Mutating a minibinder against a bacterial short-chain alcohol dehydrogenase

The target is a bacterial short-chain alcohol dehydrogenase: MENKVVMIVGATGGIGSTLTKKLAAKGARLVLAAQNSDRLDHLSSELGSQIPECDHLTIPTDITDPDQVLVLMEKAIAKYGKIDALVNAAGAGILKQFNKIEPSDLDKMLDLNLKGSFYTCQAAINVMKDKKFGHICNVIGILGKHSMAMASAYCASKYGVVGFSKCMADEVKRYGIKFTLFYLGGIDSPFWDHAGLKVDRSKMLSTNTAAQAIIYALESDPLTVPMEINIQPESHLFF

The starting design is a minibinder of 67 residues: MIEEARNIVKLFEELSSDMPVIVEFEHGGNIVTIKLSGDGFVVEFENEAMKKEVKELLKEELEELRQ

The site lies near the C-terminal end of the target sequence, where a strand from Val225 to Ile231 sits beside a helix bearing Thr209, Gln212 and Tyr216. The binder's first strand pairs with the target strand through backbone hydrogen bonds from Ile22, Glu24 and Glu26, while its first helix lays Asn7, Ile8 and Leu11 against target Tyr216.

Every structure here is computed, and every outcome comes from comparing predictions rather than from measurement. Each trial mutates the best design so far, called the parent.

The first trial combines Asn7Arg and Val21Ile. Under these mutations, predicted affinity for the target goes up. On the binder's helix, Arg7 keeps the contact that asparagine makes with target Tyr216 and adds hydrogen bonds to the target backbone at Tyr216 and Glu219. On the strand, Ile21 rests against target Ile231 as valine does, with one more carbon to bury. Arginine's reach and isoleucine's extra bulk could each help, but their effects cannot be separated here. Both are carried forward.

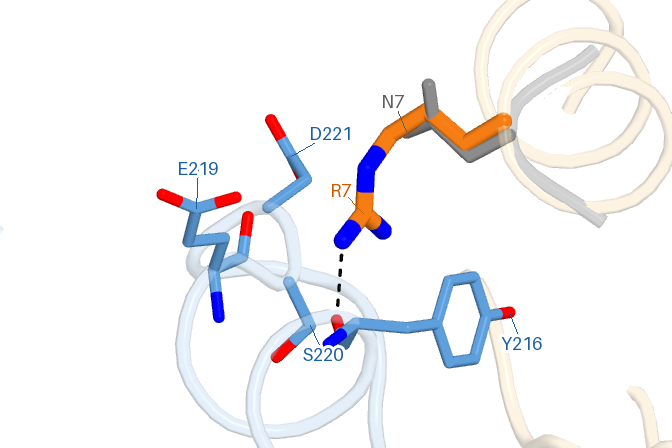
Asn7Arg, with the old side chain in gray, the new one in orange, and target Tyr216, Glu219, Ser220 and Asp221 in blue. Here and below, any dashes link polar atoms that lie close in one sampled model; some don't hold up in repeat predictions, and the text doesn't count them.

Consider Val23Leu. Relative to the parent, predicted affinity is sharply lowered. Val23 sits in the middle of the binder's pairing strand and touches target Tyr216 and Ile229, whereas the leucine variant cannot be placed on the target with confidence. Leucine is also hydrophobic, but it is longer and less suited to a strand, so this position probably selects for shape.

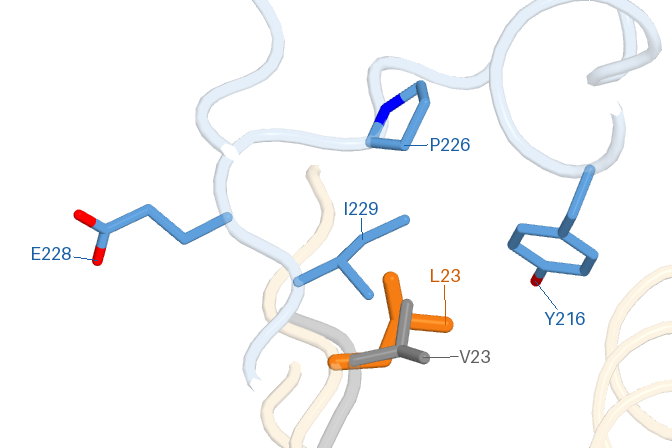
Val23Leu beside target Tyr216, Pro226, Glu228 and Ile229.

As for Met19Arg with Ser37Asn, the binder is predicted to end up binding far worse. In the parent, Met19 reaches from a loop to target Leu205 and Ile231, while Ser37, in another loop, has no consistent partner on the target. The variant has no reliable bound structure. A charge pushed onto a hydrophobic patch is the likelier cause, although neither mutation is tested alone.

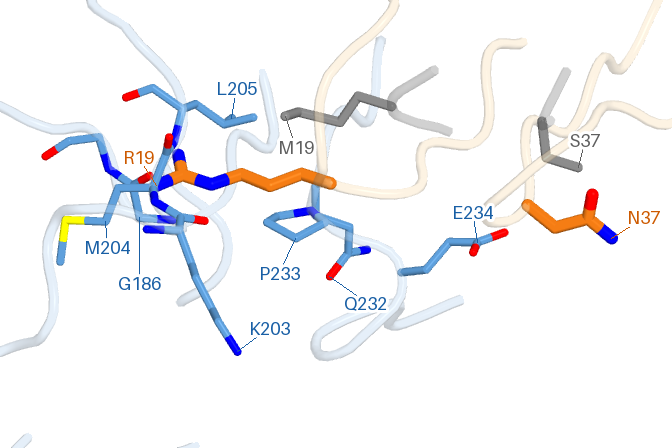
Met19Arg and Ser37Asn, overlaid on the parent's pose, with target residues including Met204, Leu205, Gln232 and Pro233.

Under Glu26Pro and Ser37Glu together, modelled affinity drops steeply. The binder's Glu26 forms a salt bridge with target Lys173 and a backbone hydrogen bond with target Val225. Proline has neither a charge nor an amide hydrogen and tends to break strands, which may be why no convincing complex emerges. A contribution from the new charge at loop position 37 cannot be excluded.

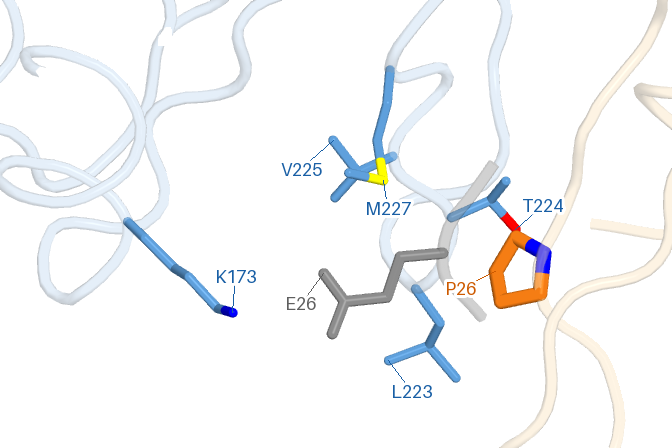
Glu26Pro, overlaid on the parent's pose, near target Lys173, Thr224, Val225 and Met227.

Consider Glu14Ser, on the binder's first helix. Predicted affinity is neither appreciably raised nor lowered. Glutamate only grazes target Gln212, and serine does the same, so there seems to be little to gain or lose. The parent keeps Glu14.

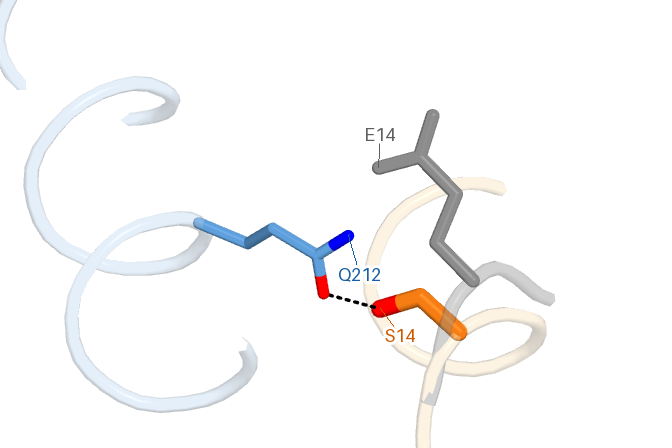
Glu14Ser next to target Gln212.

As for Ile21Phe, the binder is expected to bind much less well. The ring still meets target Ile231, and the binder's Pro20 gains a backbone hydrogen bond with target Gln232, but its Val23 loses contact with target Tyr216. One reading is that a space suited to valine or isoleucine takes phenylalanine only by shifting the strand, at the expense of packing farther along.

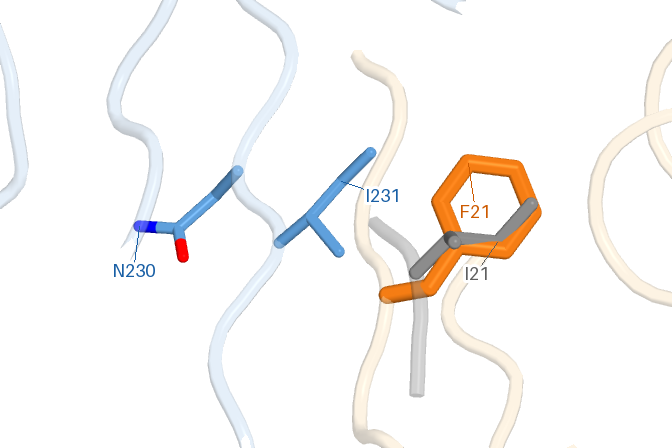
Ile21Phe with target Asn230 and Ile231.

Under Arg7Trp, computed affinity goes down a long way. The parent's arginine lies against target Tyr216 and donates hydrogen bonds to the target backbone, while the variant's placement is too uncertain to assign contacts. Asparagine and arginine are both accommodated here, which suggests that a broad, rigid ring fits poorly, even with a tyrosine nearby.

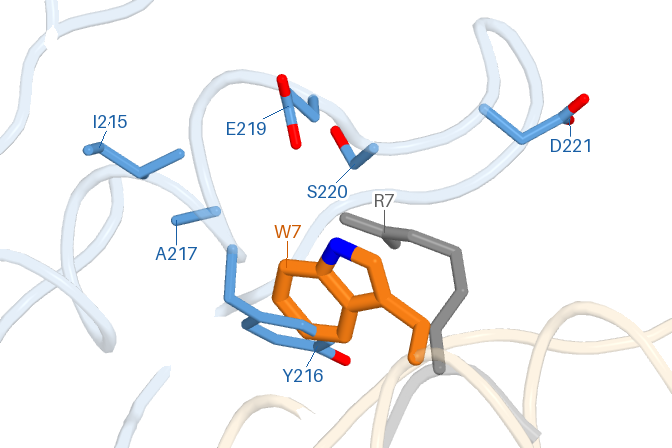
Arg7Trp, overlaid on the parent's pose, with target residues including Tyr216, Glu219 and Ser220.

Consider Phe25Ile. Relative to the parent, predicted affinity is greatly lowered. Phe25 projects from the binder's pairing strand onto target Thr224, and with isoleucine the binder finds no well-defined position. Isoleucine is hydrophobic and at home in strands, so what is missing is probably the reach or flat face of the ring.

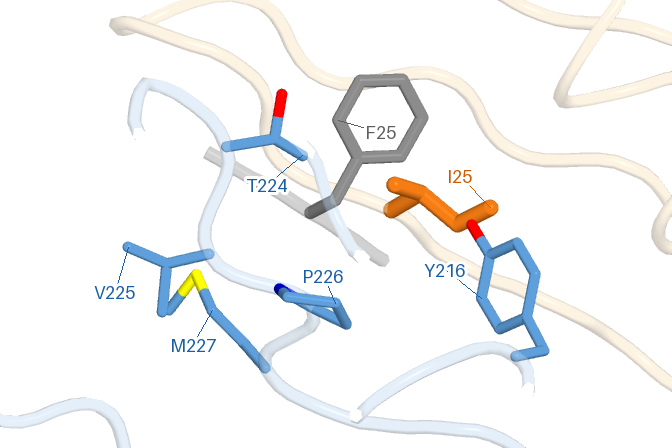
Phe25Ile, overlaid on the parent's pose, near target Tyr216, Thr224 and Pro226.

As for Ile22Val with His27Pro, the modelled binder ends up binding far worse. In the parent's strand, Ile22 pairs its backbone with target Asn230 and touches both that residue and Phe239, while His27 hydrogen bonds to target Thr224. No dependable contacts can be read from the variant. Valine shortens one side chain, and proline removes a hydrogen-bonding group and may distort the strand, but this trial alone cannot divide the blame.

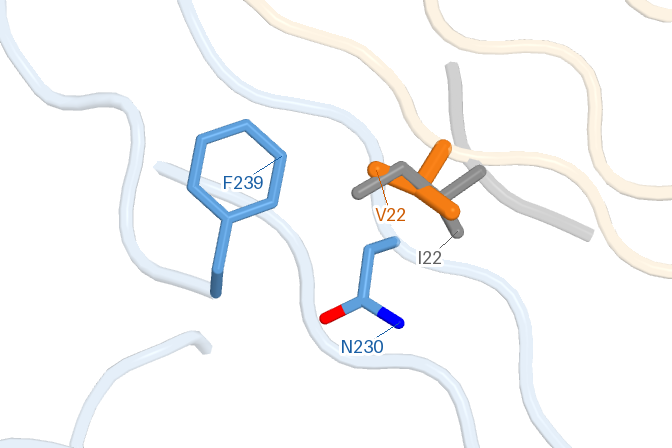
Ile22Val, overlaid on the parent's pose, beside target Asn230 and Phe239.

Under Phe45Thr, predicted affinity goes up. Position 45 lies in a binder loop, and neither residue makes lasting contact with the target. At the interface, the binder's Arg7 actually loses its hydrogen bond to the backbone of target Glu219, so the contacts do not explain the gain. Thr45 joins Arg7 and Ile21 in the parent.

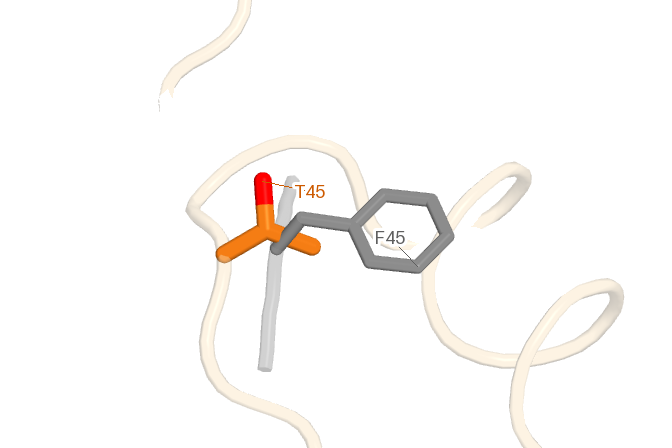
Phe45Thr, with no target residue close enough to be drawn.

Consider Ile8Leu, on the binder's first helix. Relative to the parent, predicted affinity is raised. Both residues lean on target Tyr216, but the surroundings adjust. The binder's Glu4 now hydrogen bonds to that tyrosine through its backbone instead of its side chain, and it gains contact with target Ser220 and a hydrogen bond to the backbone of target Asp221. Meanwhile, binder Leu15 and Ile22 lose their packing against target Ile231 and Asn230, respectively. Leucine suits a helix better than isoleucine does and may seat this one more favorably. Leu8 is carried forward.

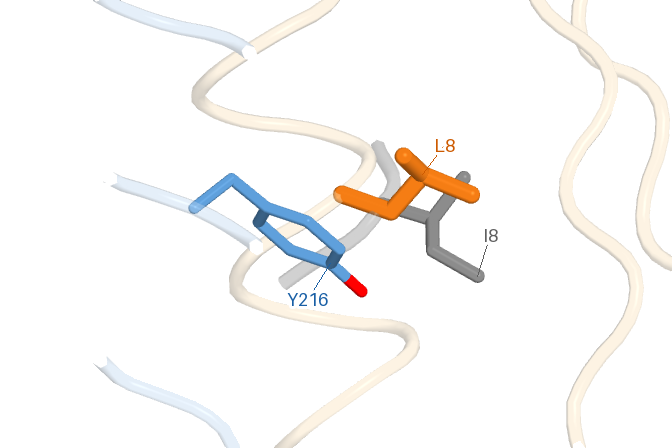
Ile8Leu against target Tyr216.

As for Glu14Leu with Ile21Arg, the binder is predicted to bind much more weakly. In the current parent, Glu14 hydrogen bonds to target Gln212 and Ile21 covers target Ile231, whereas the variant gives no trustworthy complex. Leucine cannot make that hydrogen bond, and arginine brings bulk and charge to a hydrophobic contact. The earlier serine and phenylalanine results make position 21 the stronger suspect, without proving it.

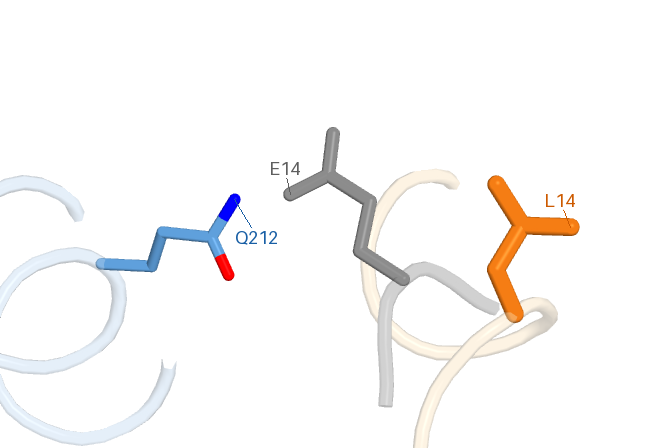
Glu14Leu, overlaid on the parent's pose, next to target Gln212.

Under Arg7Asn and Glu26Gly, modelled affinity goes down. The binder's Asn7 still touches target Tyr216 but lacks arginine's hydrogen bond to that residue's backbone and its contact with target Glu219. Gly26 preserves the backbone pairing with target Val225 while giving up the salt bridge to target Lys173 and the packing against target Met227. Either set of losses could account for the decline, as could glycine's flexibility in a strand.

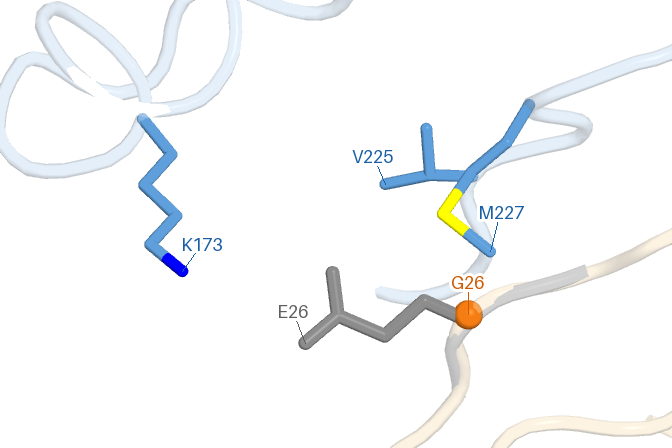
Glu26Gly with target Lys173, Val225 and Met227.

Consider Ile22Met. Computed affinity stays close to the parent's. Methionine keeps the backbone hydrogen bond with target Asn230 and adds packing against target Asn230 and Phe239. Elsewhere, binder Leu15 regains target Ile231, but binder Asp39 comes near the like charge of target Glu234. These changes may offset one another or may simply matter little. The parent keeps Ile22.

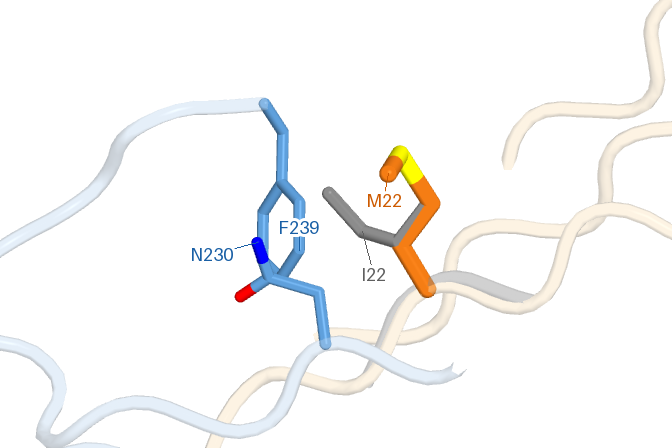
Ile22Met beside target Asn230 and Phe239.

As for Ile22Val alone, the binder is expected to bind about as well as before. The backbone hydrogen bond with target Asn230 survives, and the salt bridge from binder Glu26 to target Lys173 disappears at no evident cost. This points to His27Pro as the likely cause of the loss when the two mutations are paired, although the parent has changed since that trial. Valine is not adopted.

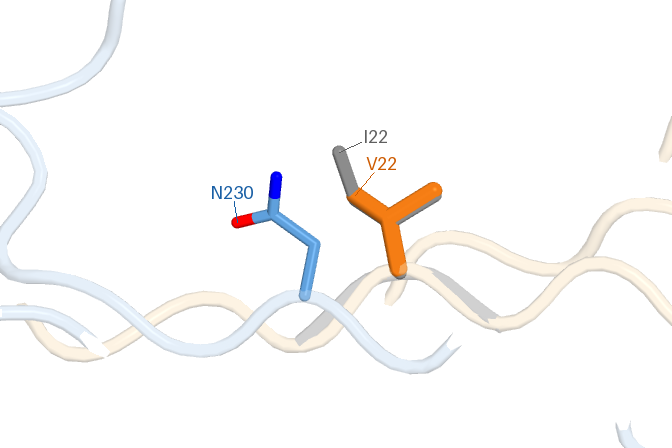
Ile22Val next to target Asn230.

Under Glu26Asp, predicted affinity holds steady. The shorter acid retains the salt bridge to target Lys173, the backbone bond to Val225 and the contact with Met227. Binder Asp18 and Gly28 gain backbone hydrogen bonds with target Glu234 and Leu223, respectively. Against that, binder Met19 loses target Ile231, binder Ile31 loses target Met227, and binder Asp39 approaches the negative charge of target Glu234. Either acid appears to serve, and the parent keeps Glu26.

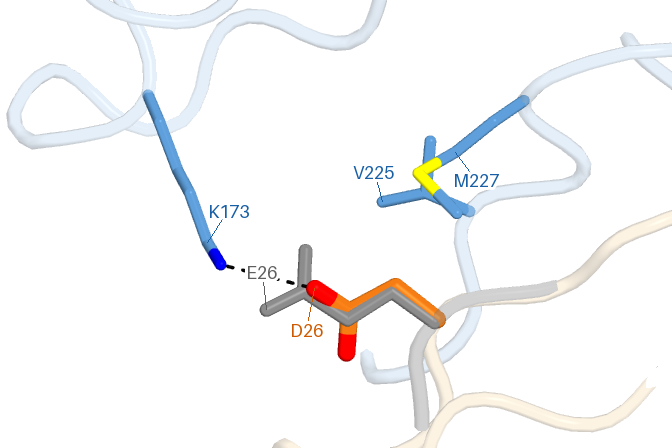
Glu26Asp with target Lys173, Val225 and Met227.

The best design overall carries Asn7Arg, Ile8Leu, Val21Ile and Phe45Thr, and it is predicted to bind far better than the starting design. Its sequence is: MIEEARRLVKLFEELSSDMPIIVEFEHGGNIVTIKLSGDGFVVETENEAMKKEVKELLKEELEELRQ

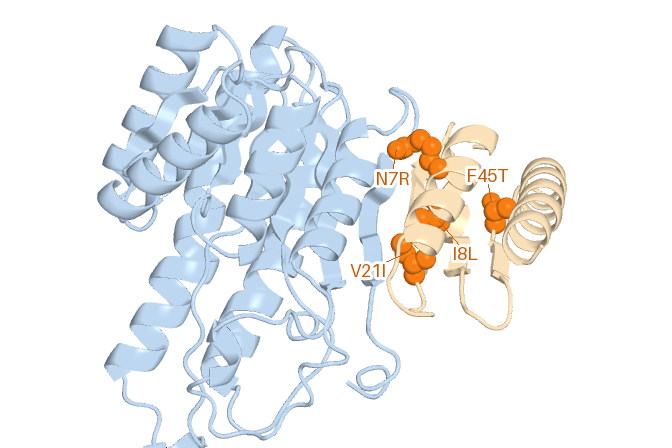
The whole final complex, with the target in pale blue, the binder in pale orange, and the side chains that differ from the start as orange spheres.

For this target, the predictions favor a binder that pairs a strand with the target's, through the backbone at binder positions 22, 24 and 26, and lays a helix over target Tyr216. Along the strand they prefer closely fitted hydrophobic side chains: isoleucine at 21 against target Ile231, valine at 23 against target Pro226 and Ile229, and phenylalanine at 25 against target Tyr216, Thr224 and Pro226. The binder's Met19 extends this surface to target Leu205. On the helix they favor leucine at 8 and probably a long hydrogen-bond donor such as arginine at 7. Away from the interface, threonine is preferred to phenylalanine at 45, for reasons the contacts do not reveal.

There is more freedom at binder position 22, which takes isoleucine, methionine or valine, at 26, which takes either acid, and at 14, which tolerates serine in the parent tested. The predictions argue against leucine at 23, a bulky ring at 7 or 21, and trading the ring at 25 for isoleucine. With less certainty, because the evidence comes from paired mutations, they also discourage arginine at the hydrophobic positions 19 and 21, and proline or glycine in the pairing strand.